The target is a nucleotidyltransferase from Ignavibacteriales. The binding site lies mostly on helices near the two ends of its sequence, where greasy side chains mix with polar and charged ones.

Target sequence: MKKELEYSIKKFEAACLRLTEGVNSVKDDLDKDGVIQRFEFTFELLWKTVKLYLEERGILCKSPKDCLQQAFKYGMISDEQVYLNMLNDRNRTSHLYDQSTSEEIYTNIKSNYVEAISYLLVKIKTD

The starting design is a 68-residue minibinder with two helices: SHETDEERKASLRRIRAFLRVLLRNARAELSAVLKSDDDSPEYARKIARLEGQIRSLEQILRHIRAHL

Modelled complex:
């Protein structure tokens, strides 16, 4: 395993643990905003780690969407749609943002994304 | 540098700990929803989401166990 990939996995793991800690300790709307922010950061590390992981295996991808689609084709992830939904929600946090959208994204993180992110991390570490 | 088997297992145990909390919370929430005896479509959707989340978390935890 190349040093760059190894470092990326360590950063991704740290972000994932902070995200799960945040989800498990939410008490109010400020906490939910913190979870969304941790999700944004964790998702950036997720797709960049996927990129490096696939590159080491001879598969090139250049965008978040392309990298997630290649990860599915390679068998790294089994539910492509959940990860594409993450990308969509990540993009929604970057530009326009209101309370109902914030609540929807938080609910998606809590009920779907945190376990999918955690599974990908586990998959990489048990490869 | 490369991760030792002990470092990898320690990492998996930390992930397991956080996922166990998530699972416990999802199970408690499902139990509370079921006790409310509400037949609304909103409650039915919430039950389905919680059941799906619990199944997913259980699968991940089984995978971790197989590698410890």
């Amino acid at each position: 395993m190349k040093k760059e990939l190894e470092y990326s996995i360590k950063k991704f793991e740290a972000a994932c643990l902070r995200l799960t800690e945040g989800v498990n300790s939410v008490k109010d709307d400020l906490d939910k905003d913190g979870v969304i922010q941790r999700f944004e950061f964790t998702f950036e590390l997720l797709w960049k780690t996927v990129k490096l992981y696939l590159e080491e295996r001879g598969i090139l991808c250049k965008s978040p969407k392309d990298c997630l689609q290649q990860a599915f084709k390679y068998g790294m992830i089994s539910d492509e749609q959940v990860y594409l939904n993450m990308l969509n929600d990540r993009n929604r946090t970057s530009h326009l943002y209101d309370q109902s959208t914030s609540e929807e994204i938080y609910t998606n993180i809590k009920s779907n994304y945190v376990e999918a992110i955690s599974y990908l991390l586990v998959k990489i570490k048990t490869d | 540098s490369h991760e030792t088997d002990e470092e990898r297992k320690a990492s998996l145990r930390r992930i397991r700990a956080f996922l166990r909390v998530l699972l416990r919370n999802a199970r408690a929430e499902l139990s509370a929803v079921l006790k409310s005896d509400d037949d609304s479509p909103e409650y039915a959707r919430k039950i389905a989401r919680l059941e799906g989340q619990i199944r997913s978390l259980e699968q991940i935890l089984r995978h971790i166990r197989a590698h410890l």

All structures and binding effects here are computed rather than measured, and could be wrong. Each variant is built on, and compared with, the best design so far, called the incumbent. Replacements are always in the binder.

Does L22->T/I60->V make this design a better binder?

Prediction: Yes, it does, and it becomes the incumbent. On the first helix, L22 rests against target N24 and V114, whereas threonine hydrogen-bonds to N24. On the second, the smaller V60 keeps target Y119 and trades E115 for S118. Binder Q53 also gains a hydrogen bond to target E115, and binder R49 reaches target T107. Either replacement could be responsible.

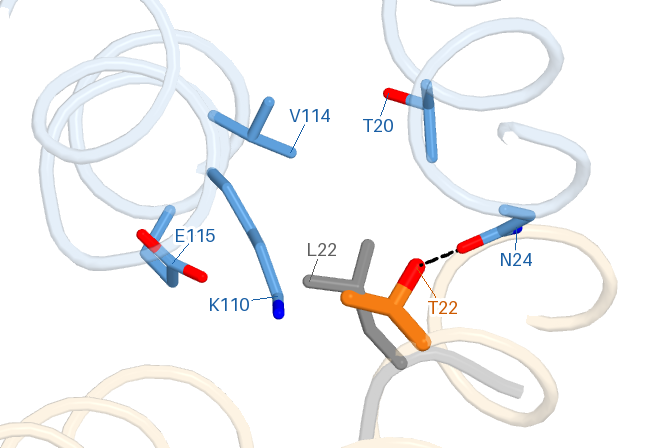
L22->T near target T20, N24, K110, V114 and E115, with the old side chain gray, the new one orange and target residues blue. Each close-up shows one of several predicted models, with close polar atoms joined by dashes; the description keeps to bonds found in a majority of the models.

What's the binding verdict on H67->N?

Prediction: Unfavorable, with weaker binding, so H67 stays. Both side chains meet target T126 from the end of the second helix. The histidine ring may cover it better, but the contacts leave the loss unexplained.

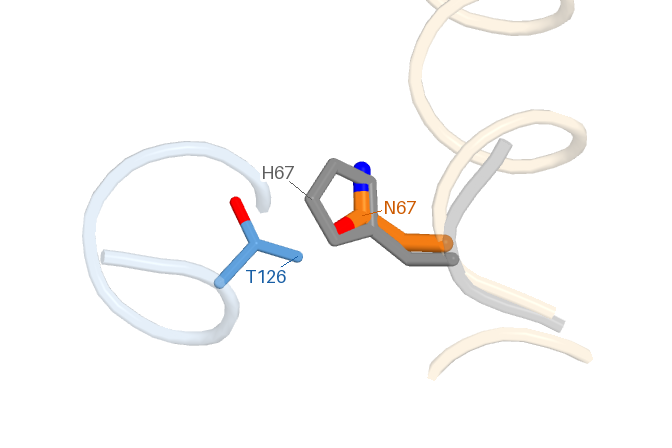
H67->N beside target T126.

Where does L12->K/F18->L stand relative to the incumbent?

Prediction: Far behind, and it is dropped. In the incumbent's first helix, L12 lies against target V122 and T126, and F18 against target L17, T20 and E21. The variant cannot be placed reliably on the target, so its contacts are unknown. A charged lysine seems ill suited to the greasy valine, though this pair cannot establish that.

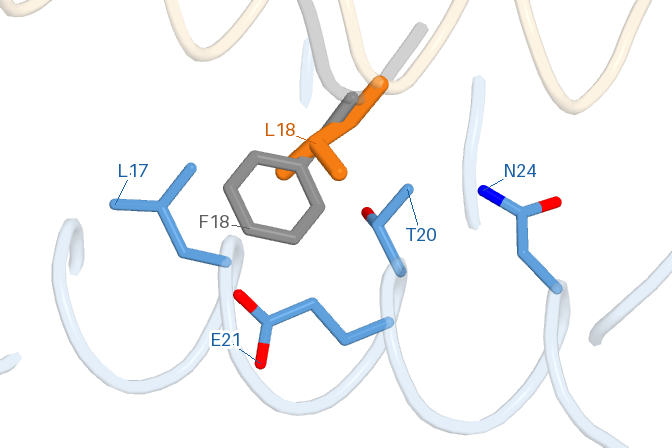
F18->L with target L17, T20, E21 and N24.

What does Q59->K do to binding?

Prediction: It strengthens binding, giving a new incumbent. This second-helix position touches target Y119 before and after. Lysine's long chain and positive tip can suit an aromatic ring, but no new contact accounts for the gain.

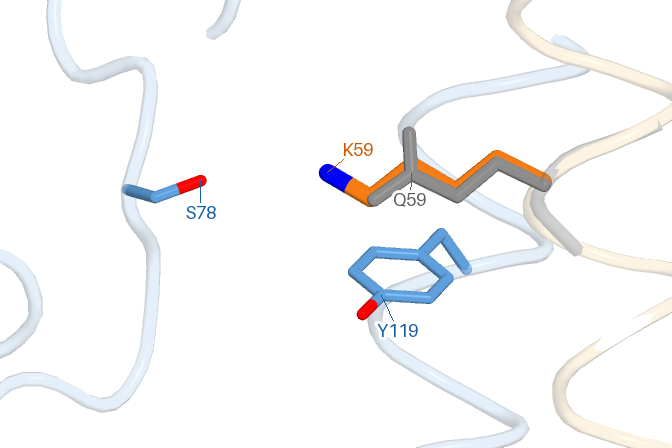
Q59->K near target S78 and Y119.

Is binding tighter, looser or the same with F18->L/S56->N?

Prediction: Tighter, and both replacements are carried forward. L18 gives up target E21 but retains L17, T20 and the backbone hydrogen bond to N24. On the second helix, N56 sits against target E115, as serine does. The credit cannot be divided, but leucine's acceptance here points to L12->K as the earlier problem.

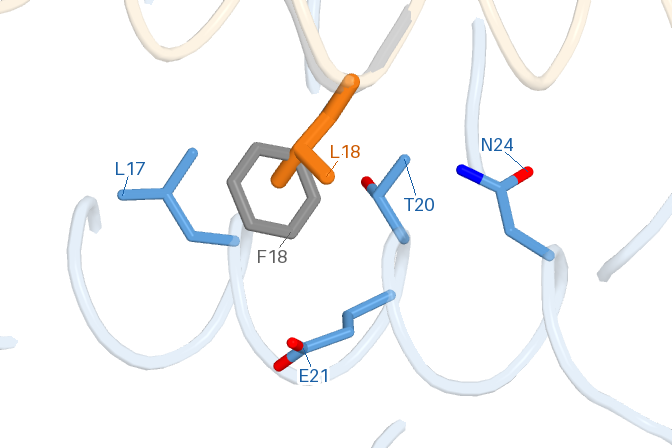
F18->L among target L17, T20, E21 and N24.

Is S11->A/L57->I harmful or helpful to the complex?

Prediction: Neither, so the incumbent stays. Without a hydroxyl, position 11 on the first helix loses its hydrogen bond to target E13 and leans on target K125. I57, on the second, meets target E115 just as leucine does. The hydrogen bond looks dispensable, unless the changes offset each other.

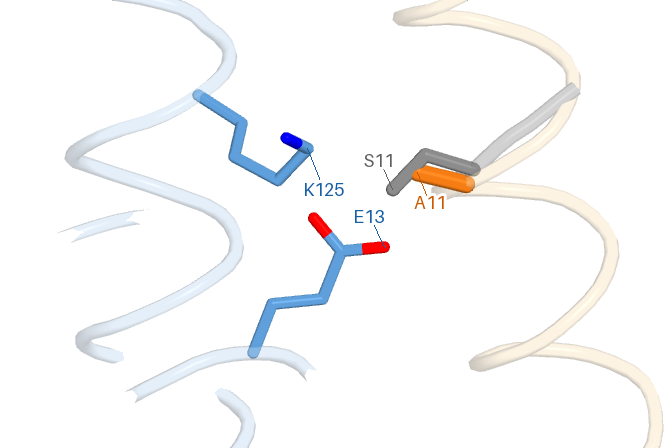
S11->A with target E13 and K125.

Does K59->R improve the binder?

Prediction: No, it's about the same, and K59 remains. Arginine also lies against target Y119, suggesting that either long, positive side chain serves here.

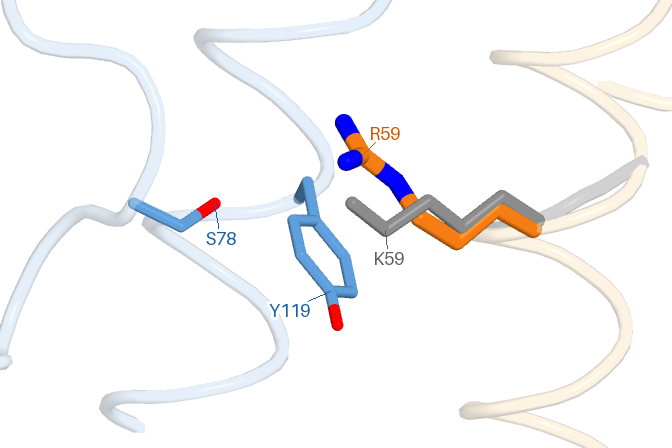
K59->R near target S78 and Y119.

What's the verdict on L12->V?

Prediction: Strongly unfavorable, with much weaker binding, so L12 stays. Valine fails to hold leucine's contacts with target V122 and T126, and binder H63 loses its hydrogen bond to that threonine. Being hydrophobic is apparently not enough. Alongside the lysine result, this suggests a need for both reach and a nonpolar tip.

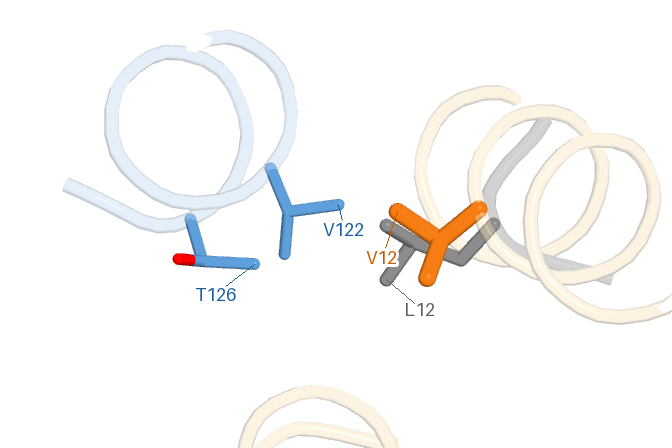
L12->V facing target V122 and T126.

Where does E29->I/V60->D stand against the incumbent?

Prediction: Far behind, and it is discarded. Isoleucine removes the first helix's salt bridge to target K110. D60 keeps target Y119 but loses S118, and brings a negative charge into a spot that is probably sheltered from water. Binder Q53, K59 and H63 also lose interactions with target E115, Y119 and T126, respectively. Either replacement could do the damage.

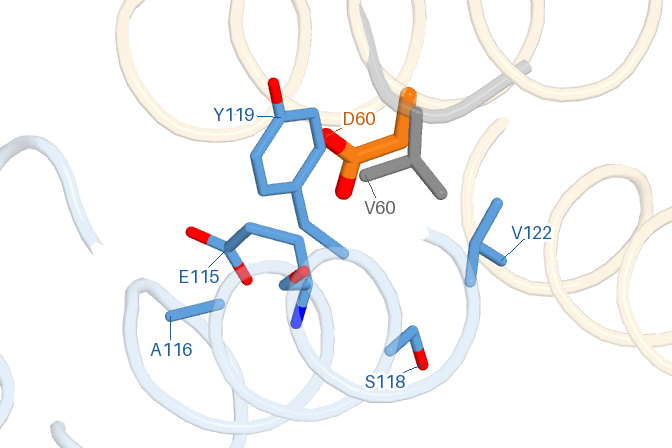
V60->D among target E115, A116, S118, Y119 and V122.

What does S1->H/R8->A do to binding?

Prediction: It weakens binding greatly, and neither is kept. S1, in the opening loop, touches target M1, while R8 on the first helix only brushes target K125 and T126. Neither new residue maintains a contact. Such light contacts hardly explain so large a loss.

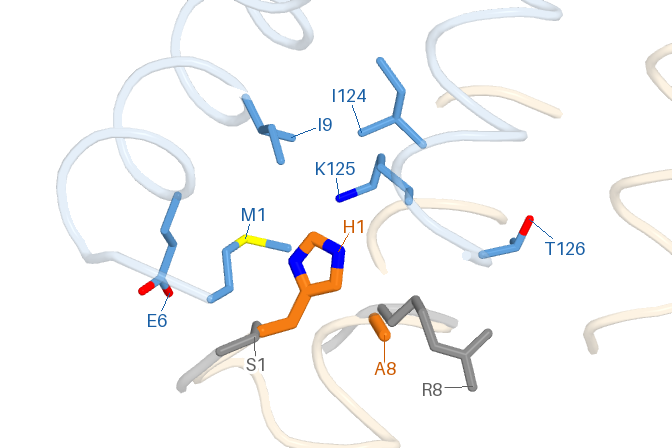
S1->H/R8->A with target M1, E6, I9, I124, K125 and T126.

Tighter, looser or the same with R14->E/I15->V?

Prediction: Much looser, so the incumbent stands. On the first helix, E14 makes fuller contact with target L17 than arginine does, but puts a negative charge near target E13. The shorter V15 only grazes target L121 and V122, which isoleucine fits against. Repulsion and lost hydrophobic contact are both plausible causes.

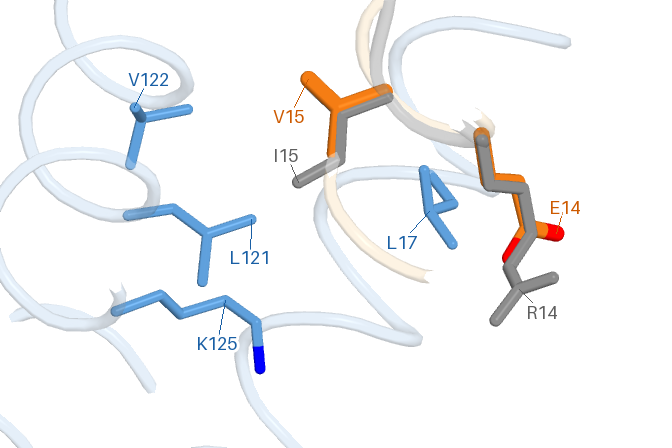
R14->E/I15->V near target L17, L121, V122 and K125.

Does L18->R/T22->V help or harm the complex?

Prediction: It does a great deal of harm, and is set aside. R18 keeps target T20 but loses L17. Valine resembles threonine without the hydroxyl, so position 22 now bonds to target N24 only through backbone. Binder V60 also slips off target S118. The effects cannot be separated.

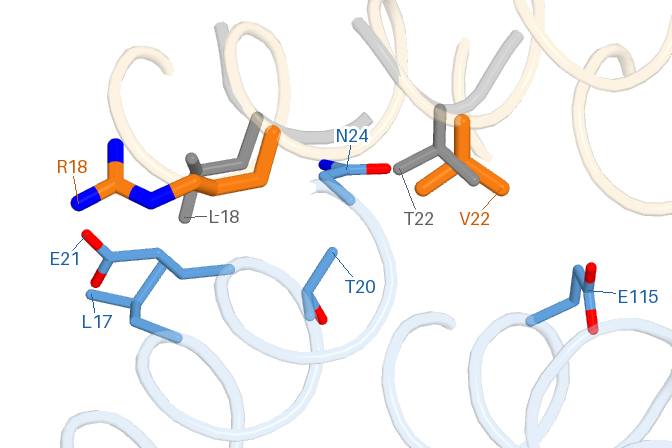
L18->R/T22->V with target L17, T20, E21, N24 and E115.

Does L19->R/L57->K make a better binder?

Prediction: No, a far worse one, and both leucines stay. L19 on the first helix meets target S118, and L57 meets target E115. Lysine might seem a natural partner for glutamate, but no dependable binding arrangement emerges. The leucines may also support the binder's own core, where charges would be costly.

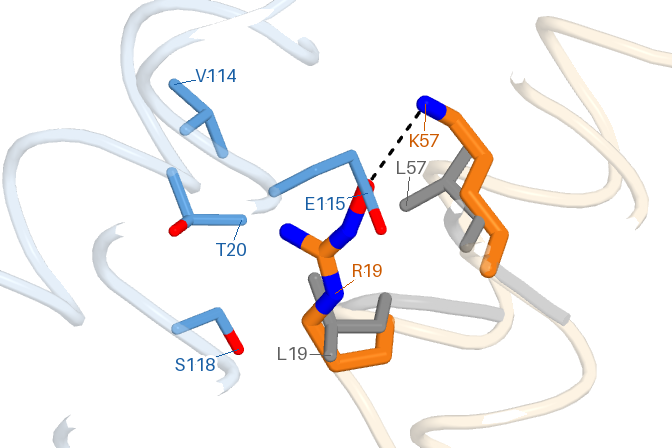
L19->R/L57->K near target T20, V114, E115 and S118.

What's the binding verdict on H2->Y/L18->Q?

Prediction: Indifferent, with no real change, so the incumbent is retained. In the opening loop, Y2 exchanges a backbone hydrogen bond to target E6 for contact with target E6 and I9. Q18 preserves leucine's contacts, reaches target E21 and hydrogen-bonds to the backbone of target L17. Position 18 evidently can accommodate a neutral polar group.

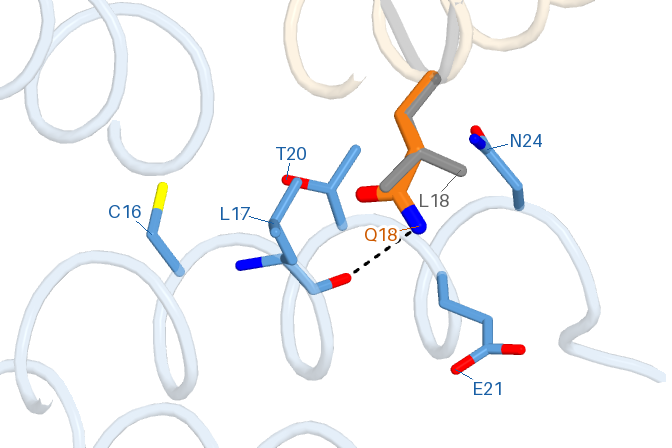
L18->Q among target C16, L17, T20, E21 and N24.

Where does S1->K/L19->N stand relative to the incumbent?

Prediction: Behind it, and neither replacement is adopted. K1 leaves target M1 and only skims target E6, while N19 makes just glancing contact with target S118. Positions 1 and 19 have each featured in another losing pair, so the blame remains unresolved.

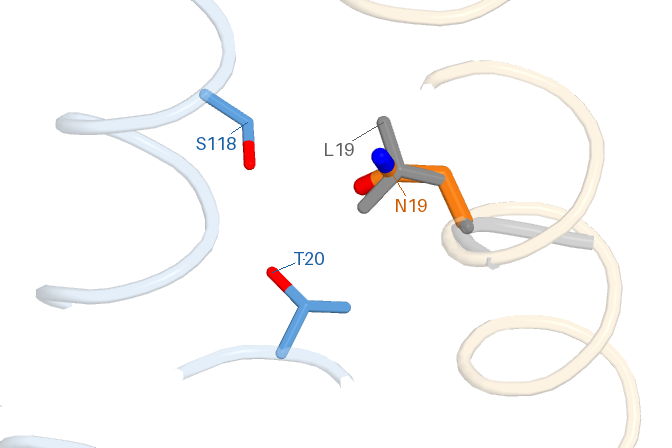
L19->N near target T20 and S118.

What does I15->Y/N56->E do to binding?

Prediction: It weakens binding sharply, and is rejected. Y15 keeps target L121, spreads onto C16, L17 and S118, and hydrogen-bonds to T20 and S118. However, it leaves target V122, while binder L12 loses target T126 and binder L18 loses target T20. The bulky ring may displace its neighbors. E56 also sets an acid against target E115, another possible cost.

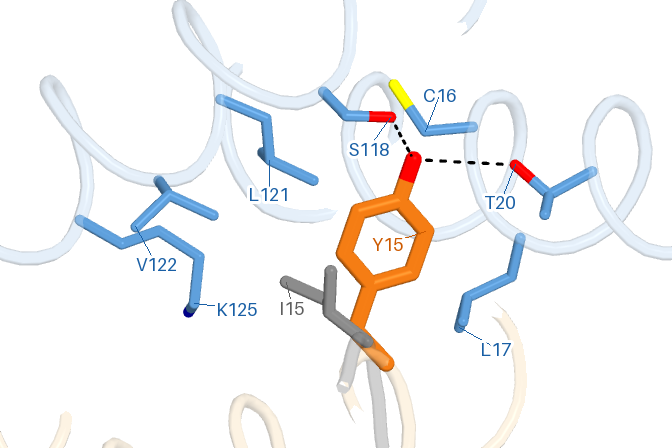
I15->Y with target C16, L17, T20, S118, L121, V122 and K125.

Is binding tighter, looser or the same with N56->A/H63->N?

Prediction: Much looser, and the incumbent holds. A56 still touches target E115. On the second helix, H63 fits against target Y119 and V122 and hydrogen-bonds to T126, whereas asparagine loses that bond and scarcely reaches the other two. That makes H63->N the likelier cause, though it is not tested alone.

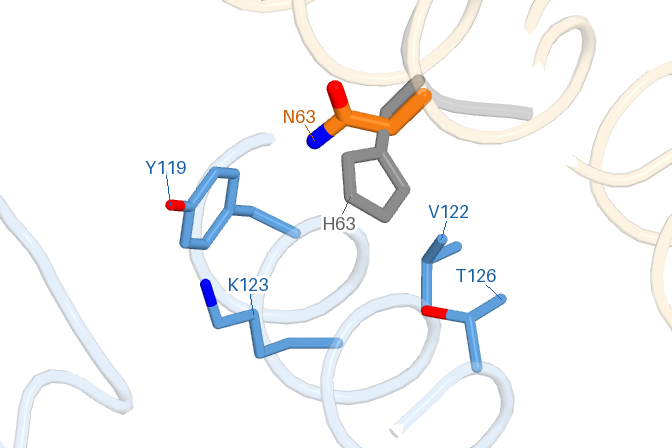
H63->N facing target Y119, V122, K123 and T126.

The best design overall carries F18->L/L22->T/S56->N/Q59->K/I60->V. It is predicted to bind far better than the start, with a confidently modelled interface.

Final sequence: SHETDEERKASLRRIRALLRVTLRNARAELSAVLKSDDDSPEYARKIARLEGQIRNLEKVLRHIRAHL

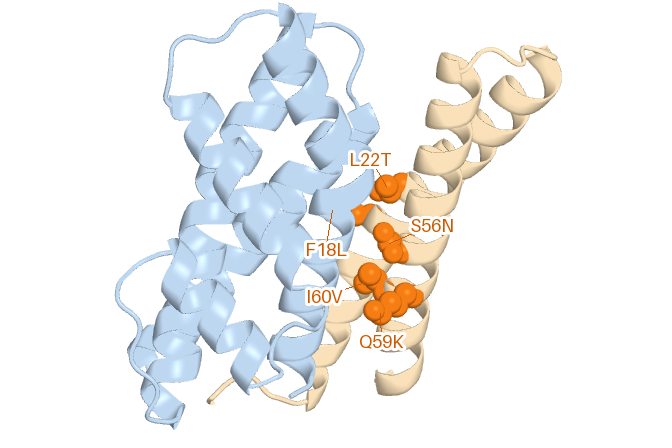
The final complex, with the target pale blue, the binder pale orange and side chains that differ from the start as orange spheres.

So what does this target want? The predictions favor close hydrophobic cover of target L121, V122 and T126, supplied by binder L12, I15 and I64, with histidines at 63 and 67 alongside. Target Y119 appears to suit lysine or arginine at binder position 59. The evidence is clearest for positions 12, 59 and 67, each changed alone.

More tentatively, the predictions favor binder T22 bonding to target N24, E29 pairing with target K110, and neutral Q53 and N56 beside target E115. They also favor leucine or glutamine at 18, leucine at 19, leucine or isoleucine at 57, and a compact valine at 60.

They argue against shortening L12, I15 or the histidines, crowding position 15 with a ring, placing charges at 12, 18, 19, 57 or 60, and setting acids beside target E13 or E115. Most of these warnings come from paired replacements, so treat them as leads to test.